# Design review: a minibinder for ribosomal protein uL23

The site on large ribosomal subunit protein uL23 from Anaeromyxobacter dehalogenans poses a problem of mixed chemistry. Leucine, phenylalanine and proline lie among charged and polar residues, spread over helices, strands and loops. A binder has to cover nonpolar surface without stripping water from polar groups that it cannot pair.

Target sequence: MNLAVQDVVKRPLITEKAERAREASRQYAFEVHRDATKIQVKQAVEKLFNVHVLDVRTAIARGKNKRVGRNVGRRPNWKKAYVTLKEGDTIALFEGT

Starting design, a helical minibinder of 63 residues: SEMERILRALRRWIRRKIREHPRKAEEIADYGGMRLAAARQSGKPRELAEMTIDRIERIIAEQ

Here is the predicted structure of the unmutated complex.
Amino acid sequence: MNLAVQDVVKRPLITEKAERAREASRQYAFEVHRDATKIQVKQAVEKLFNVHVLDVRTAIARGKNKRVGRNVGRRPNWKKAYVTLKEGDTIALFEGT
Amino acid sequence: SEMERILRALRRWIRRKIREHPRKAEEIADYGGMRLAAARQSGKPRELAEMTIDRIERIIAEQ
């Protein structure tokens, strides 16, 4: 399935684990489209942030319960990607805010 | 600069969509924030703004 670049990367993941991976290995974590391939993630991140991506790893993460209005809904499982950048490249999203 | 003007306009547009669509507000805010930062970093704000608007409109249209 061909995904448009704007549909591949959904949001950055900013957690203690993700921050440690960024500091240790220049790995940046994102939620991505369930159907996105490693190649699509690489191309999207390179275009979005004007960086060179060396490697992409993906994993399926478990959706958690959350309140939706007065009902408790269950979020579906989602795909995360860990993107390793070329030395010297950074993604400013992780600089606060 | 033209980049700053485009990004400011896009930010206002995104904030308006968040107010107009409370059920989608979290998803719009998460995606929009990422795209604003990306556009500032990439140096291609017009192209990224168009792509951002396209995706947010689809988020709004989804049930």

Every structure and binding outcome described here is computed, not measured. Each variant is made from the working design, the best so far, and compared with it. At first this is the starting design, which the calculation cannot place reliably on the target.

## 1. E47D and D54F

This pair of replacements in binder helix 3 is disfavored by the calculation. One shortens an acidic side chain and the other trades an acid for an aromatic ring. With no dependable pose before or after, contacts cannot explain the loss.

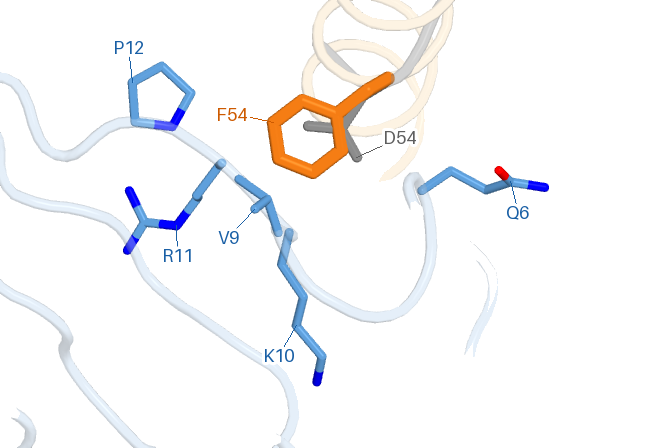
D54F, with the old binder laid onto the new pose, shows the old side chain in gray, the new in orange, and target Gln6, Val9, Lys10, Arg11 and Pro12 in blue. Each close-up shows one of several predicted models, with close polar atoms joined by dashes; the text follows the consensus of the predictions, so the two can differ.

## 2. E26W, M34L and R55N

Combining E26W and M34L in helix 2 with R55N in helix 3 gives a predicted loss. Two charges disappear and a flexible methionine becomes a branched leucine. The binder's placement stays uncertain, and no single replacement can be blamed.

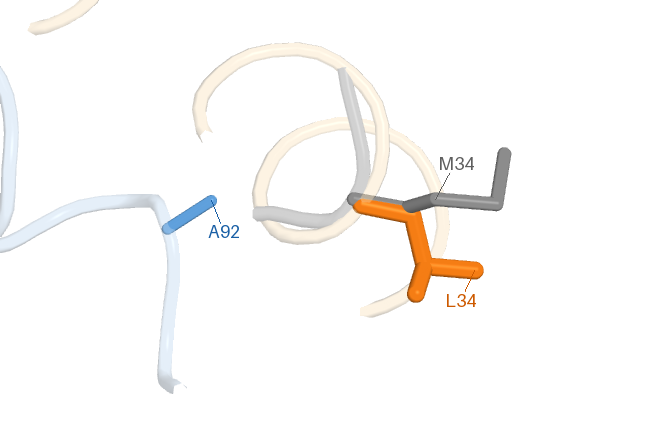
M34L is shown with target Ala92, the old binder laid onto the new pose.

## 3. G33K

G33K leaves the prediction about the same. Lysine generally suits a helix better than glycine does, but adding it to helix 2 does not settle the binder on the target, and it is not kept.

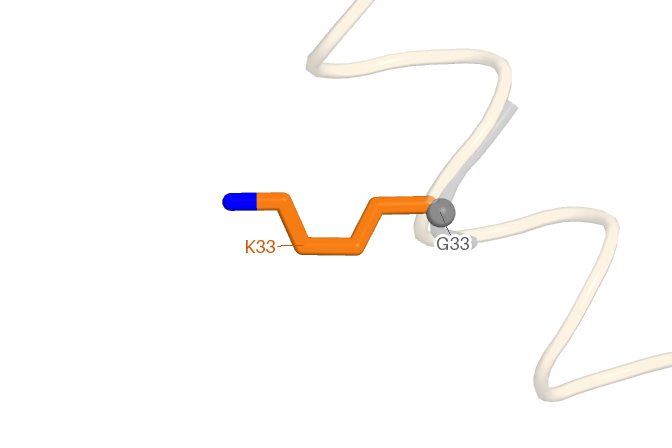
G33K is shown with no target residue close enough to draw.

## 4. A38L, D54K and R55Y

With A38L, D54K and R55Y, the variant is less likely to bind, by the model. Helix 2 gains bulk, while helix 3 has one charge reversed and another removed. There is still no trustworthy interface from which to read a cause.

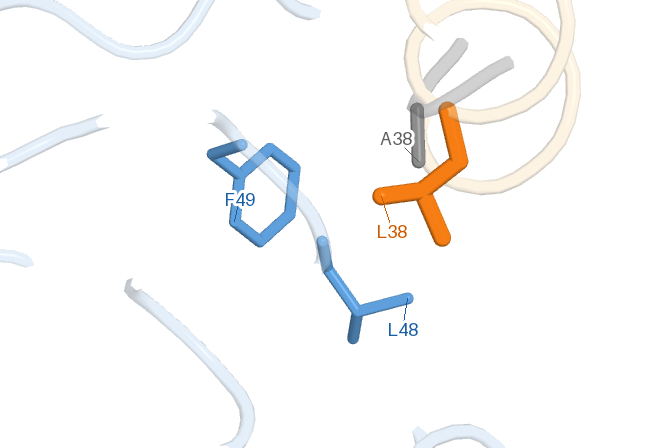
A38L is shown beside target Leu48 and Phe49.

## 5. Q41I, R55K and R58Y

The variant carrying Q41I, R55K and R58Y is inferior by the score. It gives up an amide in helix 2 and two arginines in helix 3, all versatile hydrogen-bonding groups, though the unresolved pose cannot show whether that matters. The starting sequence remains the working design.

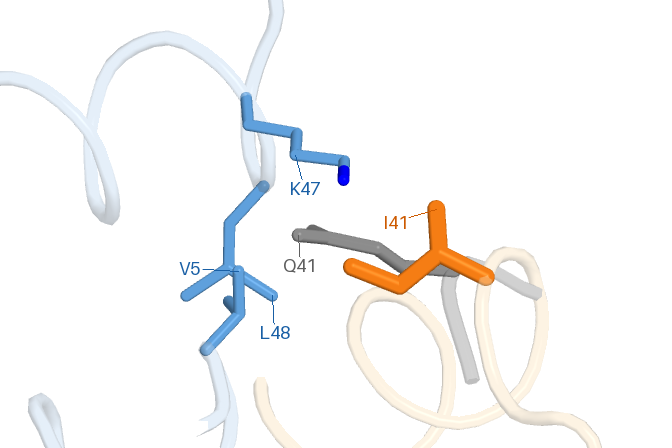
Q41I is shown with target Val5, Lys47 and Leu48, the old binder laid onto the new pose.

## 6. W13Y and M51L

W13Y and M51L together bring a predicted gain, and both are carried forward. The binder now has a defined pose, in which its Leu51, in helix 3, rests against target Gln6. Its Tyr13, in helix 1, makes no consistent contact with the target.

Leucine is less flexible than methionine and may offer a better-defined surface, while the smaller aromatic ring could alter how the binder's helices fit together. Neither replacement is tested alone here, so the credit belongs to the pair.

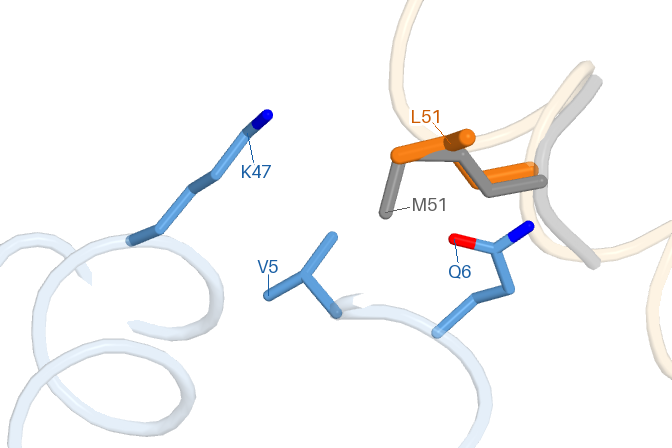
M51L is shown with target Val5, Gln6 and Lys47.

## 7. G33W

G33W makes no appreciable difference to the modelled interaction. Binder Gly33 shares a backbone hydrogen bond with target Glu95, whereas Trp33 finds no regular partner. Binder Arg11, Ile14 and Arg15 also lose their contacts with the target's last residues, Gly96 and Thr97, while binder Gln41 comes to lie against target Phe49. The losses and the gain may offset one another, and the working design keeps glycine.

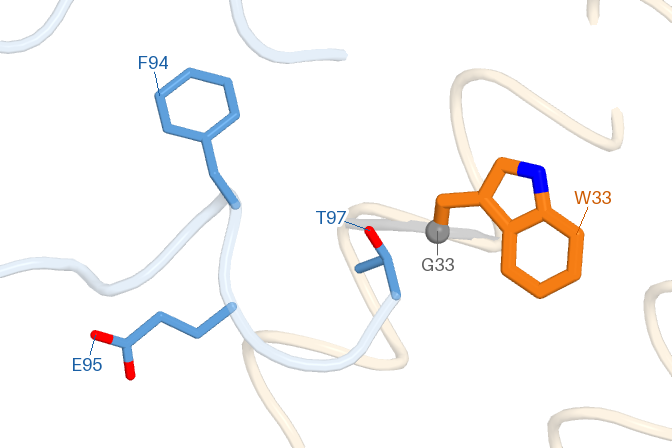
G33W is shown with target Phe94, Glu95 and Thr97.

## 8. R23E, G33F and D54E

The calculation favors R23E, G33F and D54E, and all three enter the working design. The new side chains themselves do little at the interface. Binder Glu23, in a loop, has no stable target contact, like the arginine before it. Binder Phe33 only grazes target Thr97, in place of glycine's backbone bond to Glu95, and binder Glu54 brushes target Gln6 where aspartate made a hydrogen bond.

More changes elsewhere. Binder Arg35, Gln41 and Leu48 now meet target Gln6, Phe49 and Leu48, respectively. Binder Arg11 loses a salt bridge to target Glu95, and binder Ile14 and Leu36 lose their packing against the same terminal stretch. Shifting contact from the target's tail toward its helices may explain the gain, but it cannot be traced to one replacement.

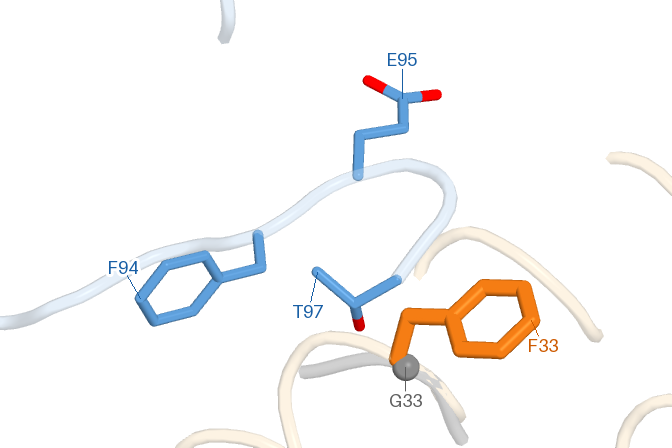
G33F is shown with target Phe94, Glu95 and Thr97.

## 9. M34L

M34L alone causes a large predicted loss. Binder Met34 reaches from helix 2 to target Val9, Lys10, Arg11, Pro12 and Phe30, and with leucine there the binder no longer has a reliable pose. Both side chains are nonpolar and similar in size, so shape is the likely reason. Methionine is unbranched and can bend along a surface that the shorter, forked leucine may be unable to follow.

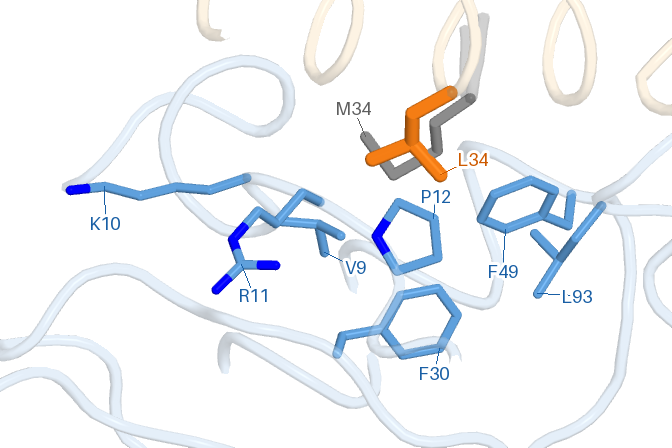
M34L is shown among target Val9, Lys10, Arg11, Pro12, Phe30, Phe49 and Leu93.

## 10. R35D

With R35D, the modelled interaction gets far weaker. Binder Arg35, in helix 2, lies against target Gln6 and Leu48, while the aspartate variant cannot be placed with confidence. Arginine probably contributes through the hydrocarbon part of its long side chain. Aspartate lacks that reach, would put a charge near the target's leucine, and is also a poorer helix former.

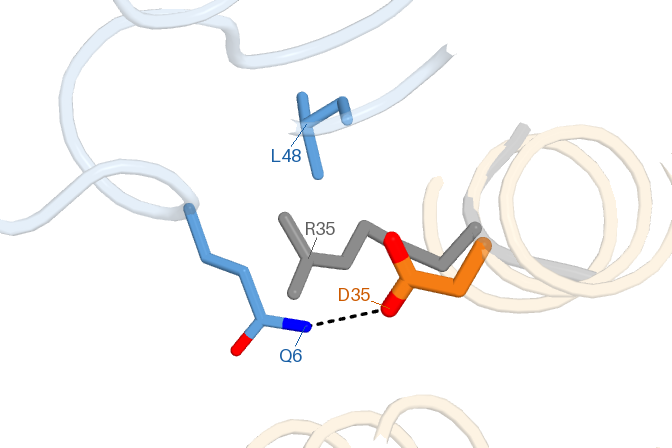
R35D is shown with target Gln6 and Leu48.

## 11. R35M

R35M produces a large predicted gain and is carried forward. Binder Met35 keeps the contact with target Leu48 and gives up the one with Gln6. In helix 3, binder Glu47 gains a salt bridge to target Lys47, and binder Arg55 gains a hydrogen bond to the backbone of target Gln6.

Read alongside the aspartate result, this suggests that the position suits a long, uncharged side chain. Methionine can cover the target's leucine without the cost of partly burying a charge, and it may leave helix 3 more room to make its polar contacts.

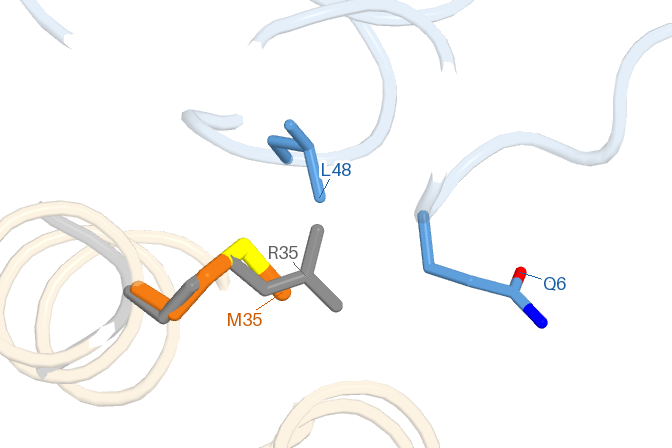
R35M is shown with target Gln6 and Leu48.

## 12. Y31F, M35G and S42Q

Y31F, M35G and S42Q, all in helix 2, are strongly disfavored by the calculation. Binder Phe31 touches target Gln6 and Lys10 but lacks tyrosine's hydrogen bond to the Gln6 backbone. Binder Gly35 loses methionine's contact with target Leu48. Binder Gln42 bonds to the backbone of target Lys47, a residue that serine only skims.

The two helix 3 bonds gained in variant 11 also vanish, and new packing by binder Phe33 and Arg55 does not compensate. Glycine is a plausible cause, since it removes a side chain and loosens a helix, but this variant does not isolate it.

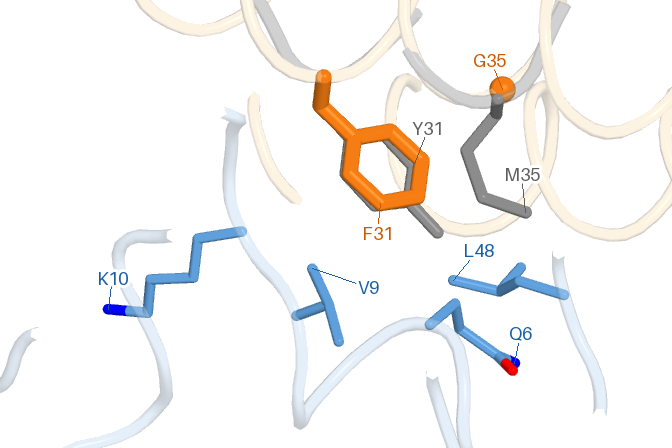
Y31F and M35G are shown with target Gln6, Val9, Lys10 and Leu48.

## 13. Y31F and L48V

Pairing Y31F with L48V is about neutral by the score, and neither is kept. Binder Phe31 again trades a hydrogen bond for packing, and the smaller Val48 in helix 3 still reaches target Leu48. Binder Phe33 picks up target Thr97, while binder Arg55 settles against target Gln6 and away from the like charge of target Lys10. Unless these effects mask a cost, the tyrosine hydroxyl is dispensable, making Y31F an unlikely main cause of the loss in variant 12.

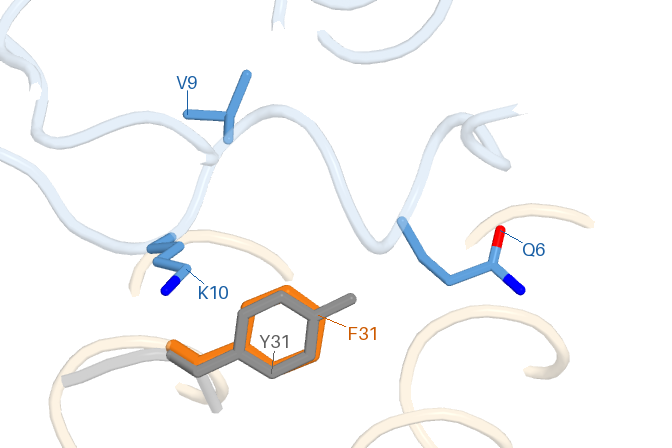
Y31F is shown with target Gln6, Val9 and Lys10.

## 14. Y31F and L51M

With Y31F and L51M, the binder is about as likely to bind as before, by the model. Binder Phe31 behaves as in variant 13, and Met51 extends leucine's contact with target Gln6 to include Val5 and Lys47. Binder Arg55 exchanges its bond to the target Gln6 backbone for packing, and binder Phe33 meets target Thr97. The wider contact brings no net benefit, so the working design stands.

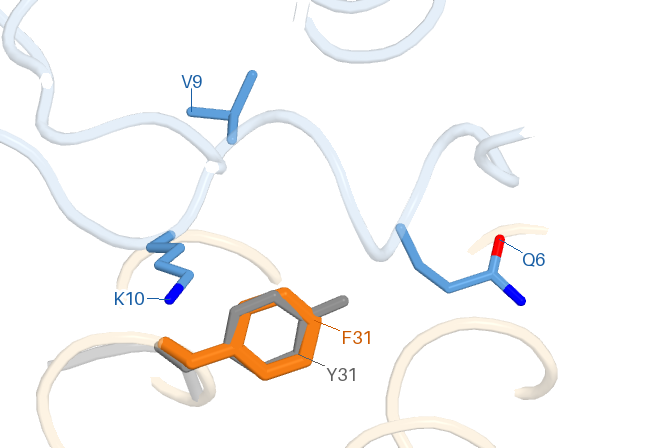
Y31F is shown beside target Gln6, Val9 and Lys10.

## 15. F33Y, M34F and R40L

The helix 2 replacements F33Y, M34F and R40L make a variant that is far inferior by the score. Binder Tyr33 loses the packing against target Glu95, and binder Leu40 loses arginine's glancing contact with that residue. Binder Phe34 retains most of methionine's partners, dropping target Lys10 and adding Leu48, Phe49 and Leu93.

Touching more residues need not mean fitting better. A rigid ring may sit poorly where a flexible chain fits, which would agree with variant 9, although the other two replacements could share the blame.

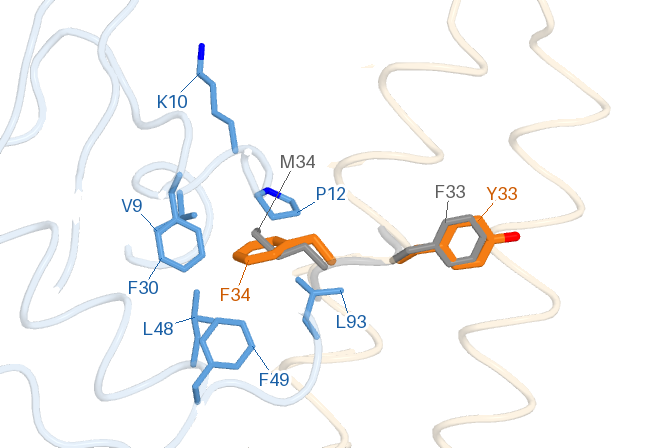
M34F and F33Y are shown with target Val9, Lys10, Pro12, Phe30, Leu48, Phe49 and Leu93.

## 16. L51M

On its own, L51M leaves the modelled interaction essentially unchanged and is not adopted. Binder Met51 keeps target Gln6 and adds Lys47, while binder Phe33 gains contact with target Thr97. Restoring the starting residue thus costs nothing evident in this background, a further reason not to credit leucine alone for variant 6.

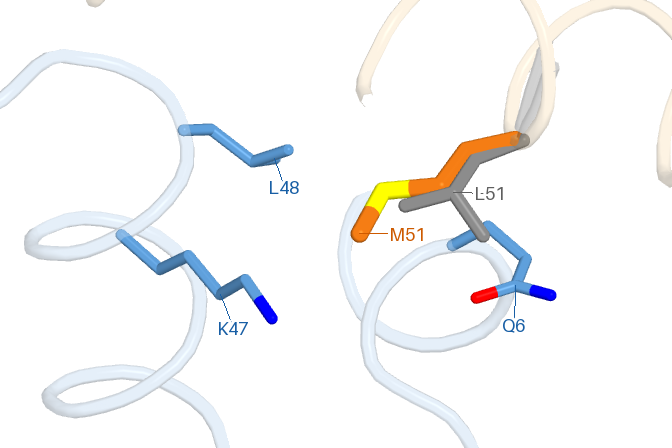
L51M is shown with target Gln6, Lys47 and Leu48.

## 17. L10F

L10F yields neither a predicted gain nor a loss. This helix 1 position has no lasting contact with the target as either leucine or phenylalanine. A hydrogen bond appears between binder Lys44 and the backbone of target Lys47 without shifting the outcome, and leucine stays.

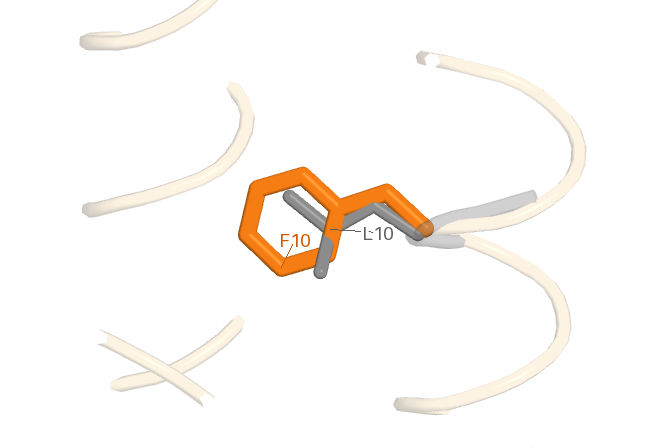
L10F is shown with no target residue near enough to draw.

## The resulting design

The best design overall is variant 11, which carries W13Y, R23E, G33F, R35M, M51L and D54E. The calculation strongly favors it over the start and predicts its interface with confidence.

Final sequence: SEMERILRALRRYIRRKIREHPEKAEEIADYGFMMLAAARQSGKPRELAELTIERIERIIAEQ

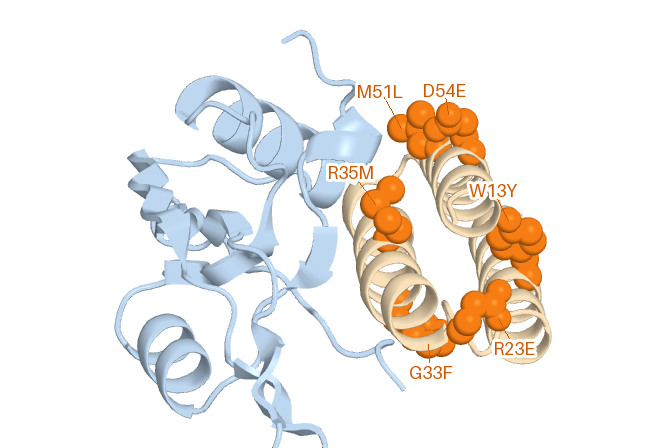
The whole final complex shows the target in pale blue and the binder in pale orange, with side chains that differ from the start as orange spheres.

## What this target wants from a binder

The predictions favor a nonpolar center on binder helix 2, with two methionines as its best-supported features. Binder Met34 lies across target Val9 to Pro12 and Phe30, and binder Met35 covers target Leu48. Beside them, binder Ala37 meets target Leu93, Ala38 meets target Leu48 and Phe49, and Gln41 bonds to the target backbone at Phe49, Thr90 and Ala92. Small side chains and an amide are sensible choices at these three positions, though none is tested alone.

Helix 3 supplies a polar border. Binder Glu47 pairs with target Lys47, Glu54 bonds to target Gln6, and Arg55 and Arg58 pair with target Asp7. The case for these charges rests mainly on the modelled contacts. The calculation tolerates either leucine or methionine at binder position 51 and, in the combinations tried, phenylalanine at 31 and valine at 48.

The predictions argue most clearly against leucine at binder position 34 and aspartate at 35, and they much prefer methionine to arginine at 35. Phenylalanine at 34 and glycine at 35 are also suspect, on evidence from combined replacements. Extra contacts at the edges do not reliably help, so the predictions favor keeping long, flexible, uncharged side chains at the center before adding anything around them.